# Side-chain requirements at a nanobody–transposase interface

The starting design was a nanobody (VHH) modelled against a largely helical surface of a transposase IS200-like domain-containing protein from Lentisphaerota.

Target sequence: MYNYRKMTQEQKKDVVRTRKINRLPLHQPFHHMDGITKTYLITSANYEHNHIMANESRRNEFQEKIFSLCKKTSTEIHCWCILSNHYHLLIKTELQQFSNSLSKLHWGTSFQWNKEDSTPGRKVWHSFSDRVIRNESHFWATVNYINSNPVKHGYVKKADQWSCSSIHDYLVNFGREKLIEIWNNHPLDDYGKGWDW

Starting nanobody: QLQLVESGGGLVQPGGSLRLSCAASGFTFSDYNMAWVRQPHGKGLEYIATINYEGSNKWYSDSVKGRFTISRDNAKNTLYLQMNSLKPEDTAMYYCARLIGGKGLGTKGYKGQGTQVTVSS

The predicted pose of the binder on its target:
Amino acid sequence: MYNYRKMTQEQKKDVVRTRKINRLPLHQPFHHMDGITKTYLITSANYEHNHIMANESRRNEFQEKIFSLCKKTSTEIHCWCILSNHYHLLIKTELQQFSNSLSKLHWGTSFQWNKEDSTPGRKVWHSFSDRVIRNESHFWATVNYINSNPVKHGYVKKADQWSCSSIHDYLVNFGREKLIEIWNNHPLDDYGKGWDW
Amino acid sequence: QLQLVESGGGLVQPGGSLRLSCAASGFTFSDYNMAWVRQPHGKGLEYIATINYEGSNKWYSDSVKGRFTISRDNAKNTLYLQMNSLKPEDTAMYYCARLIGGKGLGTKGYKGQGTQVTVSS
């Protein structure tokens, strides 16, 4: 289990320099932290889109940490996908609490993975983004986006071939025919264009 | 303490049959969708069959459709995989897995320790 008290000085310095250079606030005031529970698309990428999660075991471990984080923050997780260099979550949560916990998780994985890879001081994560889901059609388009992401990026030919994905629950809950219907009724078009670099 | 314990693997000739079992404990089994996942040596995980929490809806990968049958007994907290017409390419470690979805809205997927199935002449 990660111990947050053991963050390296390089990890701490890296976060401080990033905030200063980017002129981002140390807190997240632009996320409209109003304390209300809403549905969000969360996207995060490894720094400069490096494939730091290329190892399947690392992705599986990260998936477990995400689920534990959702439990701790009373977050409903509706859809997810973890790729070799980024991930997407569709969640219903109070964003301020979730964001604080996710930042701690990113710090913890940076410490752990840099130790495993012998890369002290490496930046592991970009800042994550959040987007409010506004209606039912937006929700299902987001589900389609997340579940199809491994195919979009060319990792697999069929979505069900990617293990760190919510597609497996959707297949059993809805069946292939209903998922095709949802896909046709909520097309992606330009959805997410430019988000994943 | 959530546990999933697979059993029923072994050595079998091509064309043979095996029945895998998965004993579940530490959670309300009847609230969760479940899956069988396999991992051939040196390869990634492959989801091969899933079943919803009631047992009324099932999905199979193309690699096993028509040959394998997933089932569950919620009174016994047990998941099953009946494997017929086994082929050498079915050789793998087989795991049962708890999915996140279903009635329970689980926060954690889980996979057992596995049971080896070897199909060779």

Residues are numbered sequentially along each chain, not by an antibody scheme. All structures and outcomes came from predictions of the interface; no affinity was measured.

The nanobody sat over the target helix spanning His168 to Asn173. Its Asn33 hydrogen-bonded to target Asp169 and Asn173 and, with Thr50, lay against target Val172. From the third binding loop (CDR3), Leu99 and the backbones of Ile100 and Gly101 converged on Asp169, while Ile100 met target Phe67 and Trp80, and Lys108 also reached Phe67. Nanobody Tyr47, Trp59 and Asp62 completed the footprint. Each design was compared with the parent sequence, the best obtained up to that point.

## Around target Asp169 and Asn173

Leu99→Ile, in CDR3, scored below the parent sequence. Leucine had rested against target Asp169, whereas the variant could not be placed reliably. Isoleucine branches closer to the backbone, which may have disturbed the adjoining main-chain hydrogen bonds.

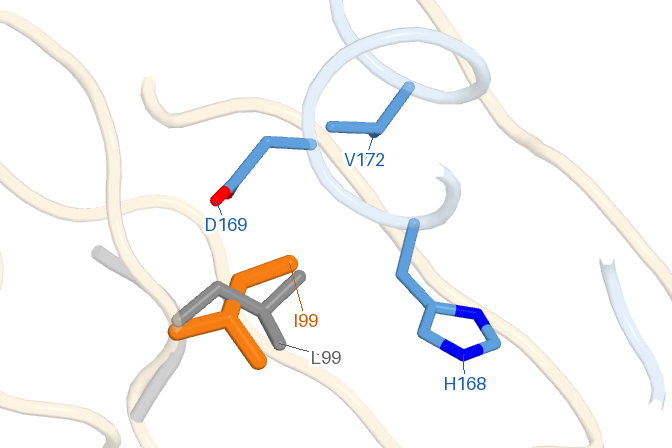
Leu99→Ile beside target His168, Asp169 and Val172, with the old side chain gray, the new one orange and target residues blue. These views use one predicted model apiece and draw its polar contacts as dashes; the description keeps to bonds found in a majority of the models.

The combination of Asn33→Tyr in CDR1 and Thr107→Asp in CDR3 was predicted to be damaging. No dependable binding mode emerged. Asn33 had bonded to target Asp169 and Asn173, while Thr107 had only grazed target Phe67, Ser68 and Lys71. The asparagine thus had more to lose, although the two effects were not separated.

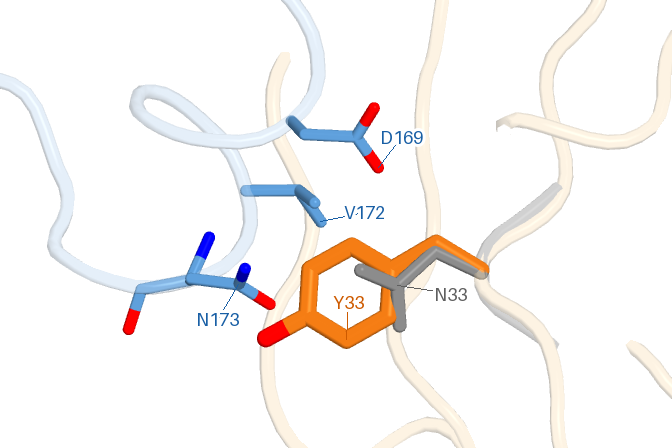
Asn33→Tyr, overlaid on the parent pose, with target Asp169, Val172 and Asn173.

Asn33→Phe alone was computed to be unfavorable, and left the complex poorly defined. A phenyl ring could in principle cover target Val172, but it is much larger than asparagine and cannot replace the amide's hydrogen bonds.

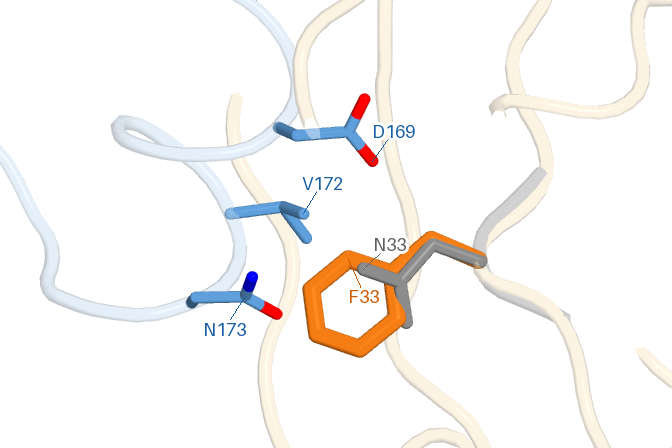
Asn33→Phe, overlaid on the parent pose, with target Asp169, Val172 and Asn173.

A design pairing Ile51→Leu in CDR2 with Leu99→Trp was predicted to bind worse. Its placement was uncertain. Ile51 had made only marginal contact with target Val172, whereas Leu99 lay directly against the helix, where an indole might not fit. Either mutation could have been responsible.

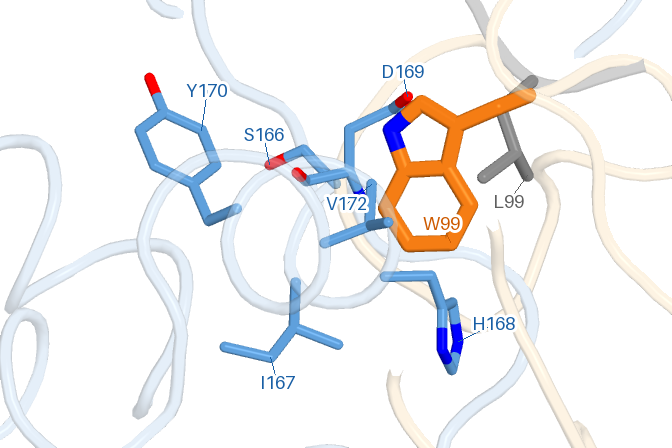
Leu99→Trp, superposed on the parent pose, with target Ser166 to Tyr170 and Val172.

With Asn33→Lys, the nanobody was less likely to bind, by the model. A positive charge might seem suited to target Asp169, yet no convincing complex formed. The long lysine probably could not reproduce the geometry with which a short amide bridged Asp169 and Asn173.

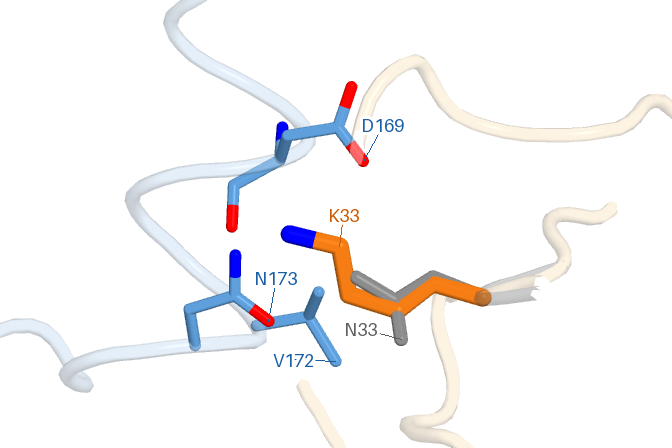
Asn33→Lys, superposed on the parent pose, with target Asp169, Val172 and Asn173.

Asn33→Pro together with Thr50→Asn, at the base of CDR2, scored below the parent sequence. Both original residues had touched target Val172, and the variant found no reliable orientation. Proline removed the hydrogen-bonding side chain, and Asn50 offered a polar amide to a hydrophobic neighbor; both were plausible costs.

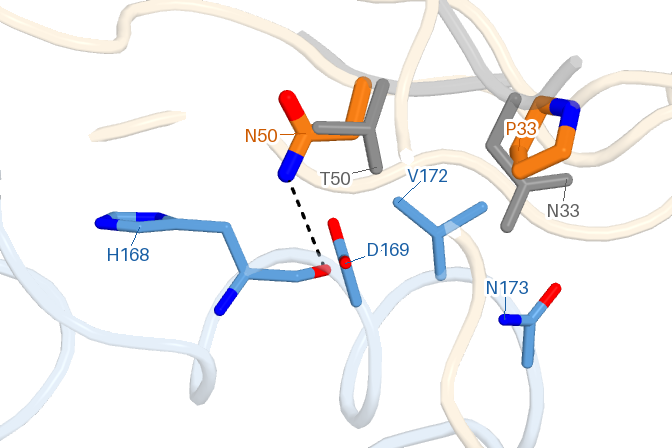
Asn33→Pro and Thr50→Asn with target His168, Asp169, Val172 and Asn173.

## CDR2 and target Val172

Asn52→Pro was predicted to be damaging. The asparagine had merely brushed target Val172, so lost contact hardly explained why the variant could not be docked with confidence. Proline restricts the backbone and may have distorted CDR2.

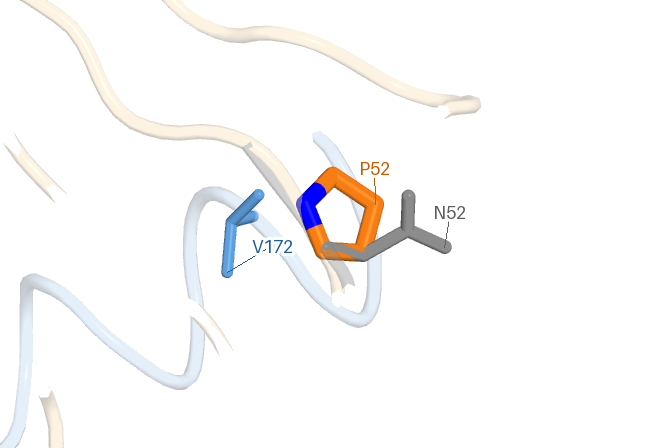
Asn52→Pro, overlaid on the parent pose, beside target Val172.

Thr50→Ile was predicted to be advantageous, and this design replaced the starting nanobody as the parent sequence. Threonine had reached only target Val172; isoleucine also lay against His168. Exchanging the hydroxyl for a larger nonpolar group apparently suited this face of the helix. The nanobody also shifted, bringing its Leu45, Asn52 and Leu99 against target Glu56, Val172 and His168, respectively.

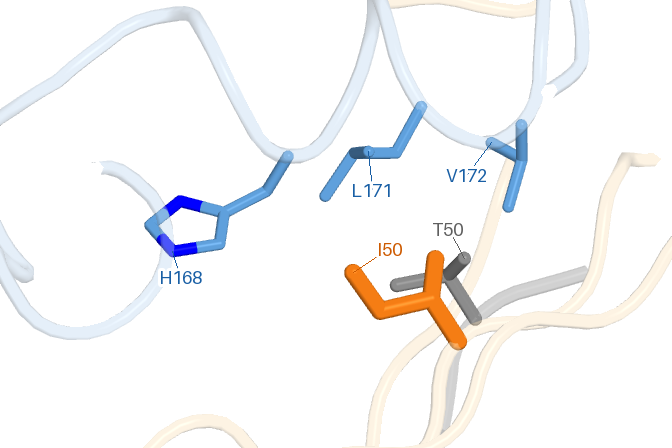
Thr50→Ile with target His168, Leu171 and Val172.

Asn57→Leu, further along CDR2, scored far below the parent sequence. Asn57 had hydrogen-bonded to the backbone of target Val172, which a leucine side chain cannot do, and the variant lacked a well-defined pose. The same target residue therefore seemed to need a nonpolar partner for its side chain and a polar one for its main chain.

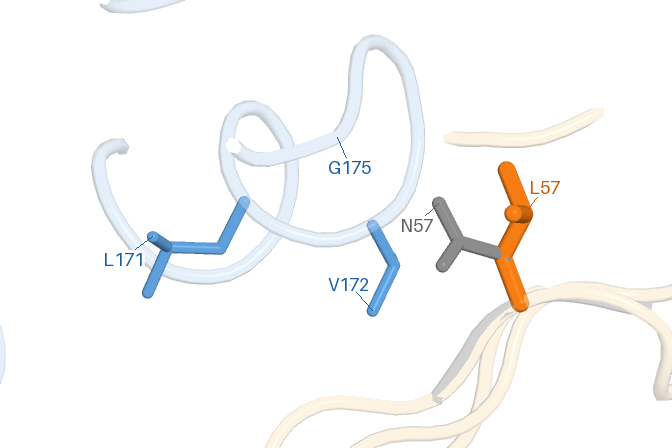
Asn57→Leu, superposed on the parent pose, with target Leu171, Val172 and Gly175.

## CDR2 and CDR3 along the helix

The design carrying Ser56→Asn and Ile100→Met was predicted to bind better, and both mutations were kept. Neither residue at position 56 held a persistent target contact. Methionine, like isoleucine, met target Phe67 and Trp80 and bonded through its backbone to Asp169. These unchanged contacts did not explain the gain, and neither mutation could be credited alone.

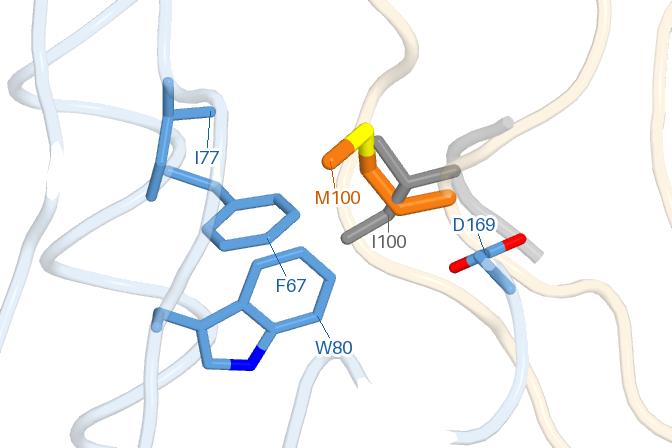
Ile100→Met with target Phe67, Ile77, Trp80 and Asp169.

The reversion Ile50→Thr was computed to be unfavorable. Threonine retained target Val172 but gave up His168. The effects extended to CDR3, where Met100 gained packing against target Asp169 but left Phe67, and Gly101 lost its backbone bond to Asp169. Ile50 may therefore have helped to seat the neighboring loop.

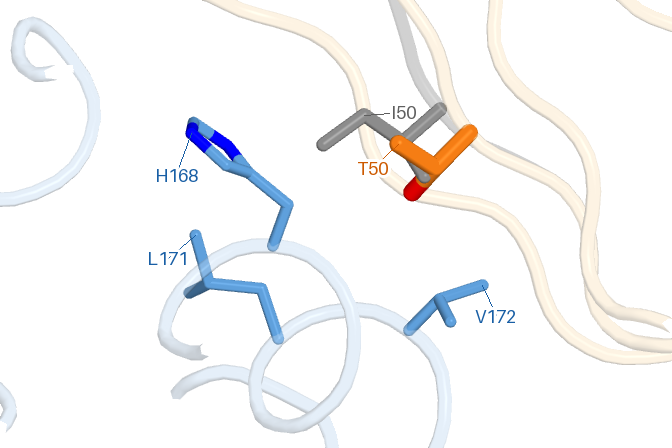
Ile50→Thr with target His168, Leu171 and Val172.

When Ile50→Thr was combined with Leu105→Pro in CDR3, the design was predicted to bind much worse. Position 50 again lost target His168, and proline did not maintain leucine's faint contact with target Ile77. The nanobody moved, drawing its Asn52 away from target Val172 and its Leu99 from His168. Because the penalty exceeded that of the reversion alone, proline probably added a cost, perhaps by constraining the loop.

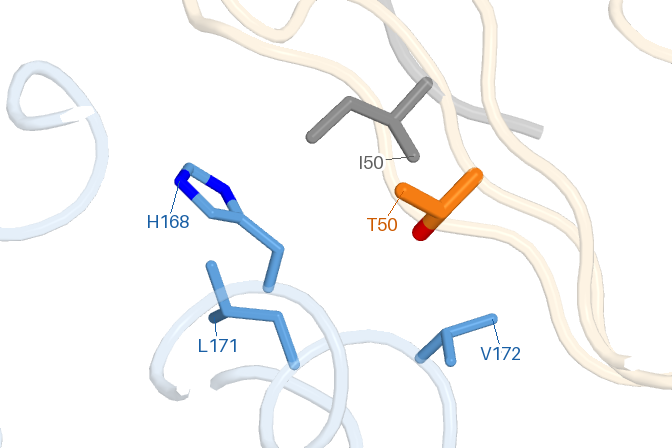
Ile50→Thr in the double mutant, with target His168, Leu171 and Val172.

## CDR3 and the surface around target Phe67 and Trp80

Lys108→Phe was predicted to be strongly damaging. In the parent sequence, lysine lay along target Glu64 and Phe67; phenylalanine kept only Phe67. Nanobody Asn57 also lost its bond to the target Val172 backbone. A flexible, positive side chain presumably suited this partly acidic site better than a ring, although no salt bridge had been modelled there.

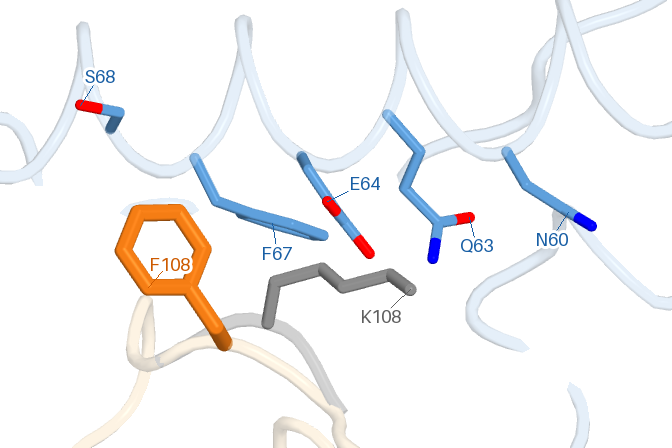
Lys108→Phe with target Asn60, Gln63, Glu64, Phe67 and Ser68.

Gly106→Phe scored above the parent sequence and was carried forward. Glycine had scarcely reached target Phe67, whereas the new ring lay against the target's strand residues Ile77, His78 and Trp80 and against Asp169 on the helix. It appeared to fill vacant space between these elements without sacrificing an existing side-chain interaction.

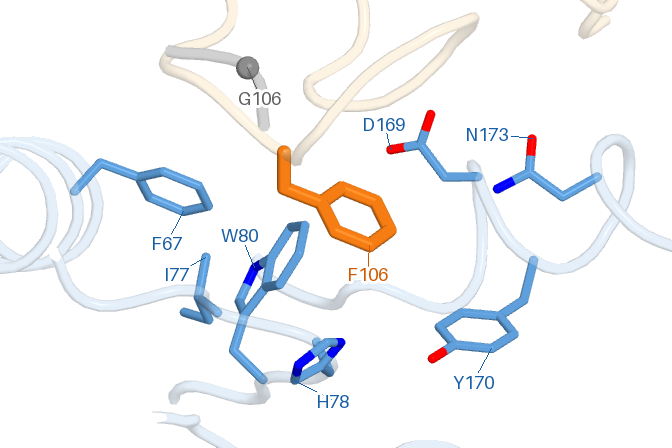
Gly106→Phe with target Phe67, Ile77, His78, Trp80, Asp169, Tyr170 and Asn173.

Met100→Ala was computed to be favorable and was retained. Alanine gave up a contact that methionine had by then made with target Gln63, but preserved those with Phe67 and Trp80 and the backbone bond to Asp169. A methyl group seemed sufficient. With nanobody Phe106 now also against Trp80, the smaller residue may have relieved crowding, although alanine was not examined without that ring.

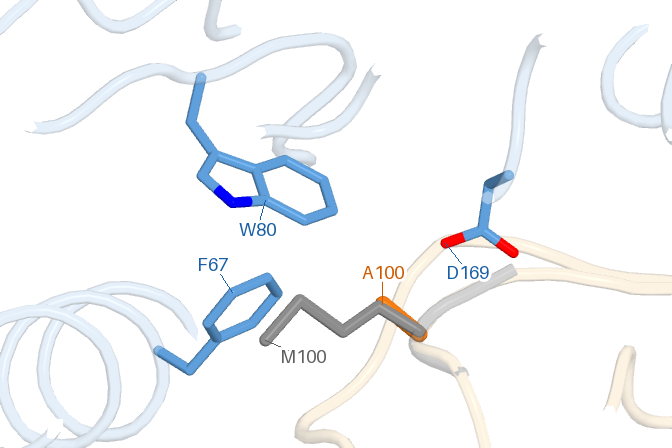
Met100→Ala, with the earlier nanobody overlaid on the new pose, beside target Phe67, Trp80 and Asp169.

## The interface as a whole

This last design was the best overall, scoring far above the starting nanobody with a confidently predicted interface. Its net mutations were Thr50→Ile, Ser56→Asn, Ile100→Ala and Gly106→Phe.

Final nanobody: QLQLVESGGGLVQPGGSLRLSCAASGFTFSDYNMAWVRQPHGKGLEYIAIINYEGNNKWYSDSVKGRFTISRDNAKNTLYLQMNSLKPEDTAMYYCARLAGGKGLFTKGYKGQGTQVTVSS

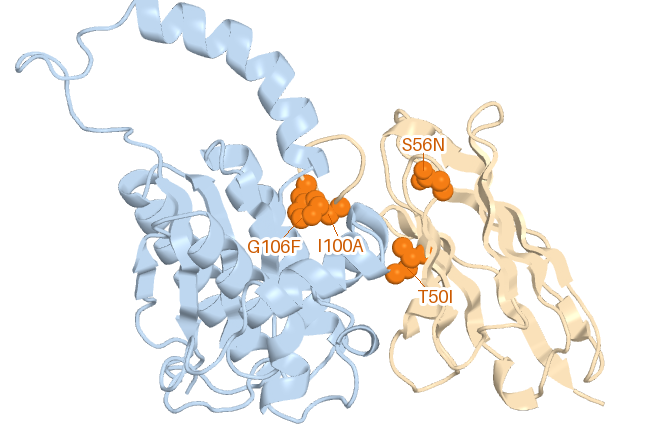
The final complex, with the target pale blue, the nanobody pale orange and side chains that differ from the start as orange spheres.

The predictions favored a binder that held the target's His168–Asn173 helix through both short polar groups and nonpolar packing. Nanobody Asn33 supplied hydrogen bonds to Asp169 and Asn173, Asn57 bonded to the Val172 backbone, and the main chain at positions 100 and 101 engaged Asp169. Alongside these, isoleucine was preferred to threonine at position 50, and leucine to isoleucine at 99.

Near target Phe67 and Trp80, the favored CDR3 had an aromatic ring at 106, a small residue accompanying it at 100, and lysine at 108. Three further interactions were present at both start and end but went untested: nanobody Tyr47 with target Ser163 and His168, Trp59 with target Asp160 and Leu171, and the salt bridge from Asp62 to target Lys158.

The predictions argued against replacing the binder's amides at 33 and 57 with bulky or nonpolar groups, against phenylalanine at 108, and against proline at 52 and probably 105. Added bulk was favored where it extended packing, as at 50 and 106, and disfavored where it displaced a hydrogen bond.